# Fitting a nanobody to a DUF7665 protein

A tryptophan sits just after a proline in a loop of the DUF7665 domain-containing protein from Bradyrhizobium. The site around it combines other aromatic loop residues with helical leucines and valines, and it is the target of the nanobody (VHH) examined here.

Target sequence: MTPDHAALRADIDSLTFKLGSKRGKWGLEALEFPIAYFTIAAPKREQGPKRFLLRVDCRSYPALAPTSQLWDGRTDTALSVDQRPMGRTGVLVAFTPWNACLYHPIDRIARDHWPNQFEELTWKPGSTVLTLLEIVHGLINNPDYLVSTAPDAAAALRRTLVA

Starting nanobody: QVQLVESGGGLVQAGDSLRLSCAASGRIAKPPLLGWFRQAPGKERERVASIISKKGETDYADSVKGRFTISRDNAKRTLYLQMNTLKPEDTAVYYCAAFENPDKSYWGQGTQVTVSS

All structures and outcomes here are predictions, with no experimental measurements behind them. Numbering runs sequentially along each chain and follows no antibody scheme. Each variant is compared with its parent, the best design up to that point.

In the starting model, the binder's framework F37 and W107 lie against target L92, while its R47 hydrogen bonds to target T96 and the backbone of R84 and P85. CDR1 and CDR2 meet the target loop bearing P97 and W98, and CDR3 reaches from target T89 to F118.

## P to Y at position 32, T to Y at 58, D to E at 103

Together these changes are computed to be strongly unfavorable. In the parent, binder P32 rests on target Y103, while the other two residues only graze the target. The variant has no reliable pose, so its contacts cannot identify a cause. Replacing a rigid proline may disturb the shape of CDR1.

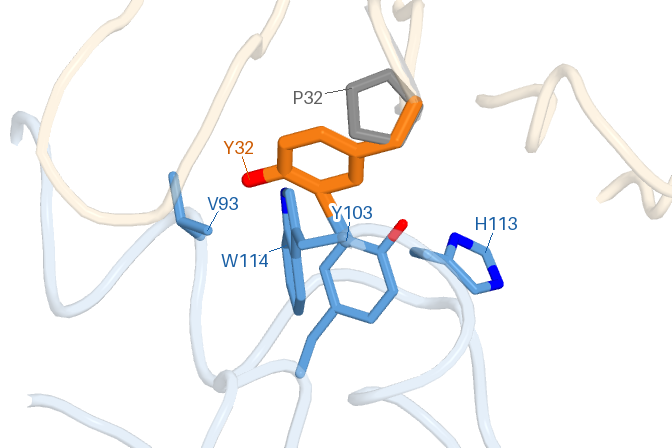
P to Y at position 32, with the old side chain gray, the new one orange, and target V93, Y103, H113 and W114 blue. Each close-up shows one of several predicted models, with close polar atoms joined by dashes; only those that persist from model to model count as bonds in the text.

## D to Y at position 59, S to Y at 105

The modelled interface is about as good as before. Binder Y59 gives up the aspartate's salt bridge to target R84, but lies against P97 and W98 and hydrogen bonds to the N99 backbone. Binder Y105 trades a hydrogen bond with target T89 for contact with V93. Gains and losses appear to balance, and the parent stays.

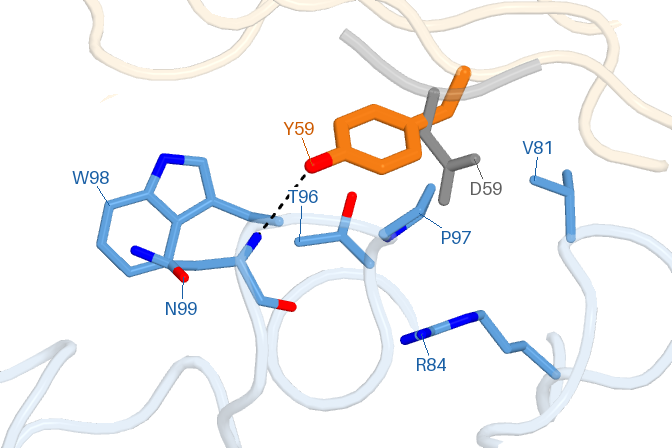
D to Y at position 59, beside target R84, P97, W98 and N99.

## E to S at position 57, T to S at 58, P to D at 102

This variant is predicted to destabilize the complex severely. Of the three original residues, only binder P102 makes substantial contact, against target P105 and F118. Burying a charge on that nonpolar surface is plausibly costly, but no dependable pose emerges to confirm it.

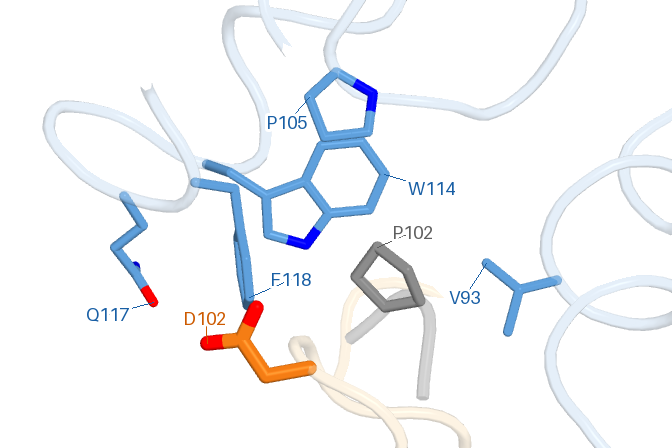
P to D at position 102, laid onto the parent's pose near target P105, W114 and F118.

## S to L at position 50, K to Y at 54, T to L at 58

Here the modelled interface deteriorates. Binder Y54 reaches target H113 and P115, but L50 still only brushes target T96, and binder L58 makes no lasting contact. The nanobody shifts, separating its F37 from target M86 and its R47 from target V81. Extra bulk in CDR2 may cost more in framework packing than it adds locally.

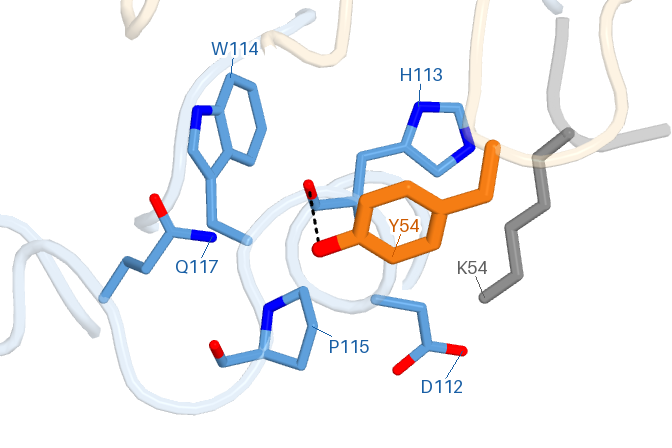
K to Y at position 54, near target D112, H113 and P115.

## K to Q at position 54, N to Q at 101

The pair is computed to be roughly neutral. Like the lysine, binder Q54 skims target D112 and H113, and binder Q101 keeps the asparagine's contact with target F118. Both polar replacements seem to do the same work as before, and neither is kept.

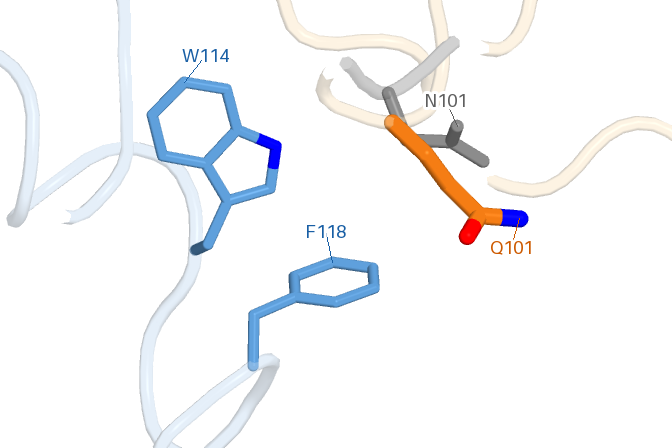
N to Q at position 101, beside target W114 and F118.

## S to L at position 50, I to R at 52, F to A at 99

These changes are predicted to destabilize the complex. Binder R52 leaves target P97 and H113 for W98 and a hydrogen bond to N99. Binder A99 retains target V93 but no longer reaches L92. As in the earlier L50 variant, the pose shifts and framework contacts with target M86 and V81 disappear, so the leucine is a suspect alongside the missing ring.

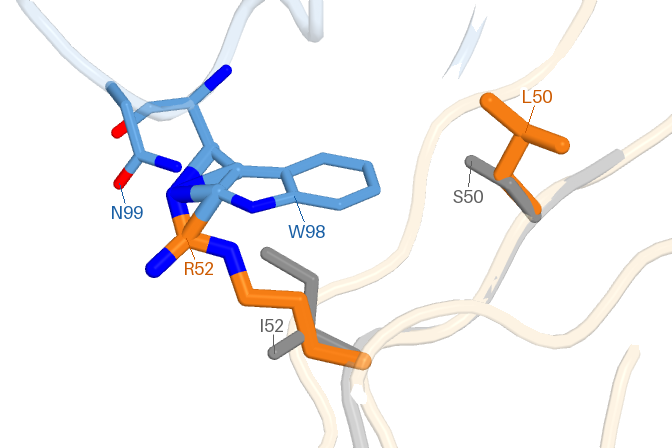
I to R at position 52 and S to L at 50, near target W98 and N99, with the parent laid onto the new pose.

## D to M at position 59, S to N at 105

Predicted stability is essentially unchanged, and the parent stays. Binder M59 lies along target P97 and W98, while binder N105 hydrogen bonds to the backbone of target R88 instead of to T89. The salt bridge to target R84 is again lost without an evident net penalty.

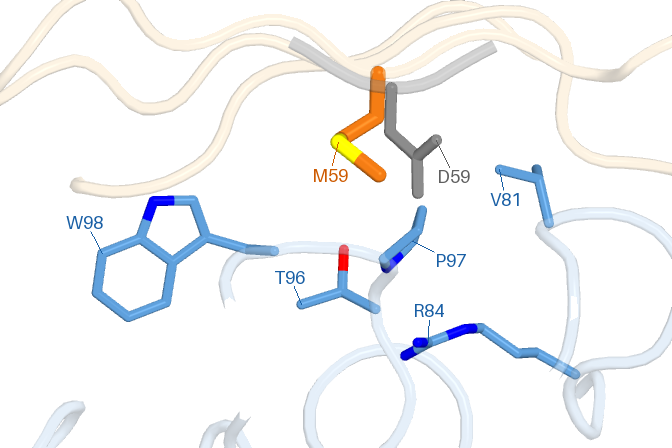
D to M at position 59, with target R84, P97 and W98.

## I to V at position 52, D to G at 59

This combination is also computed to be about neutral and is not retained. Binder V52 keeps target H113 and exchanges P97 for W98, while binder G59 hardly meets the target. Since even glycine is tolerated, the aspartate's salt bridge probably contributes little, perhaps because its charges must shed water to pair.

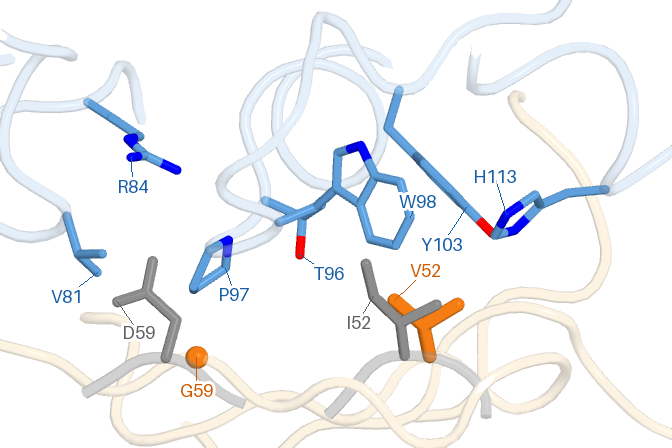
I to V at position 52 and D to G at 59, near target R84, P97, W98 and H113.

## F to L at position 99, N to S at 101

The modelled interface improves, and this variant becomes the parent. Binder L99 keeps target L92 and V93 and adds T96, while binder S101 stays against target F118. Between them, the backbone of binder E100 gains a hydrogen bond to target W114. Smaller side chains may let CDR3 settle better, though neither change is tested alone.

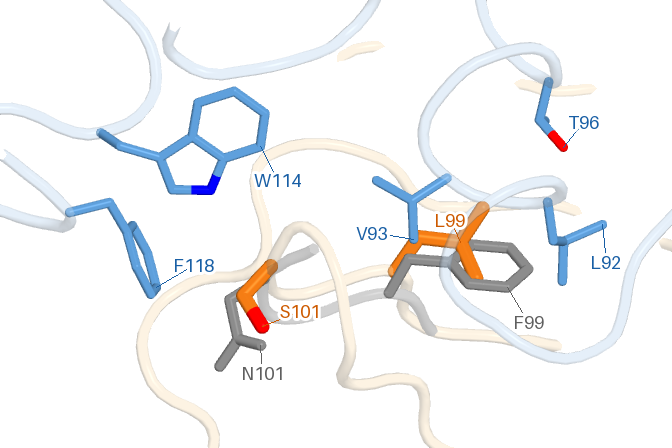
F to L at position 99 and N to S at 101, with target L92, V93, T96, W114 and F118.

## L to F at position 99, S to V at 105

These changes are predicted to stabilize the complex, and both are carried forward. The restored binder F99 touches the same target residues as the leucine. Binder S105 only grazes target R88 and T89 in the parent, whereas V105 rests on target L92, a natural hydrophobic partner. Binder P102 also gains target L121. Leucine at 99 is evidently not required for progress.

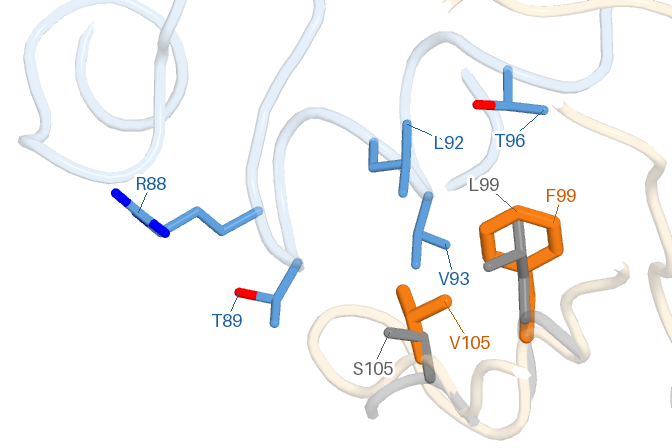
L to F at position 99 and S to V at 105, beside target T89, L92, V93 and T96.

## S to G at position 50, D to Y at 103

The pair is computed to be favorable and enters the parent. Where the aspartate makes only glancing contacts, binder Y103 lays its ring against target F118 and L121 and hydrogen bonds to E120. An aromatic group suits this largely nonpolar patch. Binder G50 scarcely touches target P97 but may make room nearby, since binder F37 now reaches that proline.

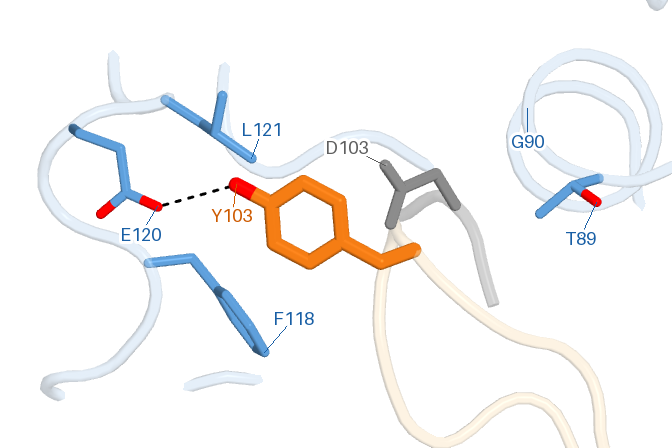
D to Y at position 103, with target T89, F118, E120 and L121.

## F to L at position 99, Y to F at 103

With these changes the modelled interface deteriorates. Binder L99 holds only target V93, losing L92, T96 and P97. Binder F103 keeps target L121 but loses F118 and the hydrogen bond to E120. Leucine at 99 belongs to an earlier favorable variant, so either its effect depends on its neighbors or the loss comes from position 103.

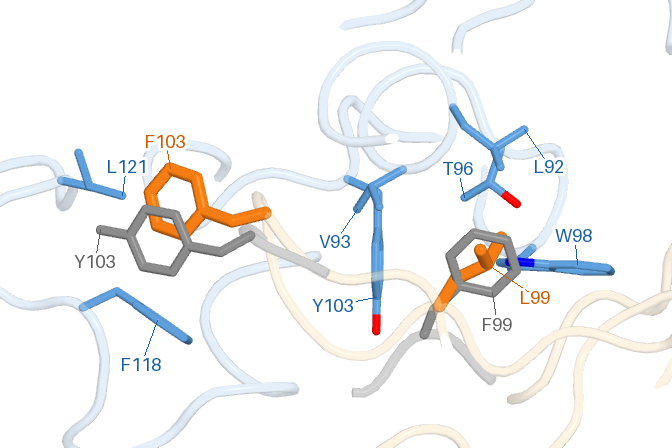
F to L at position 99 and Y to F at 103, near target L92, V93, F118 and L121.

## E to F at position 57, P to Q at 102

The result is computed to be highly unfavorable. Binder E57 in the parent touches and hydrogen bonds to target W98, which the phenylalanine only brushes. Binder P102 nestles among target P105, W114, F118 and L121, whereas the glutamine moves to V93 and H104. Both variants with a polar replacement for this proline fare very poorly, suggesting that its compact ring matters, although each carries other changes.

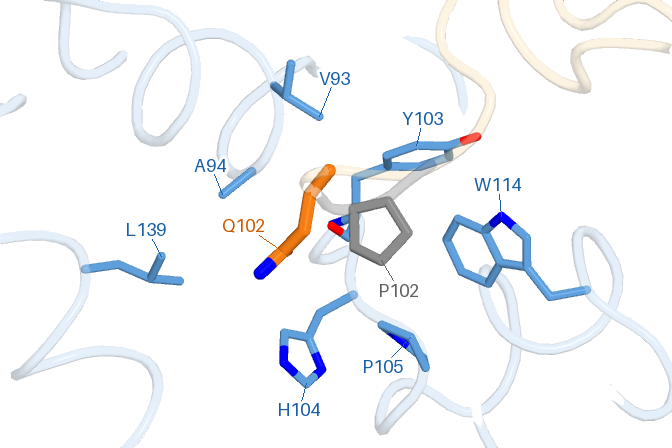
P to Q at position 102, with target V93, H104, P105 and W114.

## P to I at position 31, I to T at 52, S to V at 53

This set is predicted to stabilize the complex and is carried forward. The contacts do not explain why. Binder positions 31 and 53 have no persistent target contact before or after, and T52 meets target W98 and H113 just as isoleucine does. The hydrogen bonds from binder E57 to target W98 and from binder Y103 to target E120 disappear, so neither seems essential.

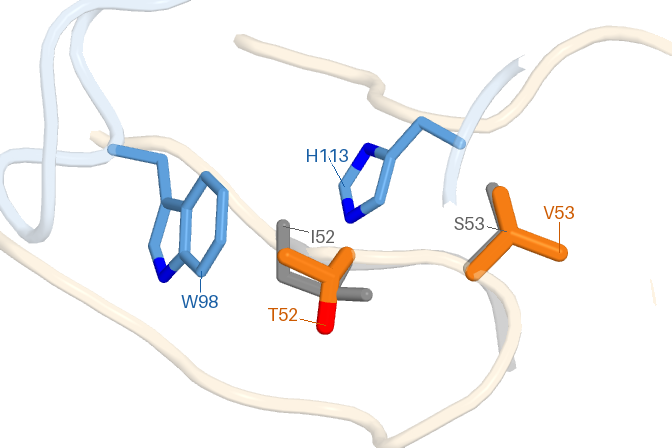
I to T at position 52 and S to V at 53, near target W98 and H113.

## P to N at position 32, G to W at 50

These changes are computed to be unfavorable. Binder N32 leaves target H113 for W114 and a hydrogen bond to target Y103. Binder W50 covers target V81, T96 and P97 and bonds to the T96 backbone. However, binder L33, F37 and R47 lose their packing against target W98, P97 and R84, respectively. The large indole may displace its neighbors, and losing the proline may loosen CDR1.

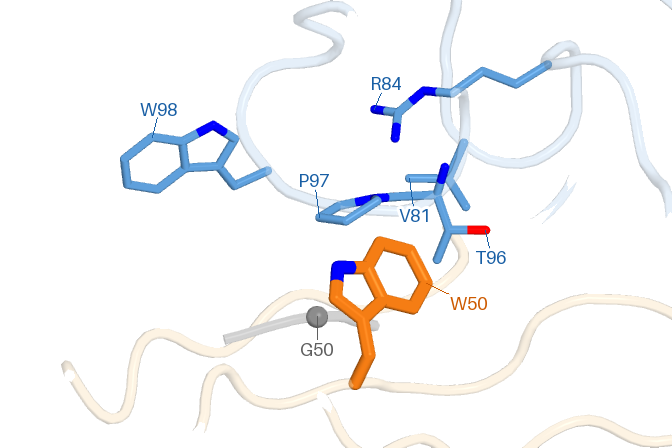
G to W at position 50, among target V81, R84, T96 and P97.

## What this target wants from a binder

The best design combines I31, G50, T52, V53, S101, Y103 and V105, with F99 restored. It is computed to be far more favorable than the start, and its interface is modelled with confidence.

Final nanobody: QVQLVESGGGLVQAGDSLRLSCAASGRIAKIPLLGWFRQAPGKERERVAGITVKKGETDYADSVKGRFTISRDNAKRTLYLQMNTLKPEDTAVYYCAAFESPYKVYWGQGTQVTVSS

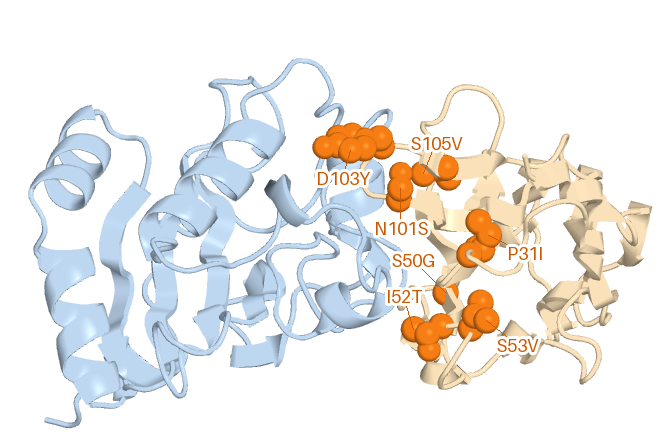
The final complex, with the target pale blue, the binder pale orange and side chains that differ from the start as orange spheres.

The predictions favor a binder that covers two nonpolar patches. Around target L92, they favor hydrophobic side chains, supplied by binder F37, F99, V105 and W107. At target F118 and L121, they favor a compact proline at binder position 102 and a tyrosine at 103, with a small serine at 101 alongside. Binder R47 adds hydrogen bonds to the target backbone, while binder L33, T52, E57 and D59 surround target W98. Position 59 tolerates very different side chains.

The predictions discourage bulk at binder position 50, polar replacements for P102, and loss of P32, although each lesson is inferred from combined changes. Throughout, they suggest that a new contact is worth having only if it outweighs the packing it disturbs.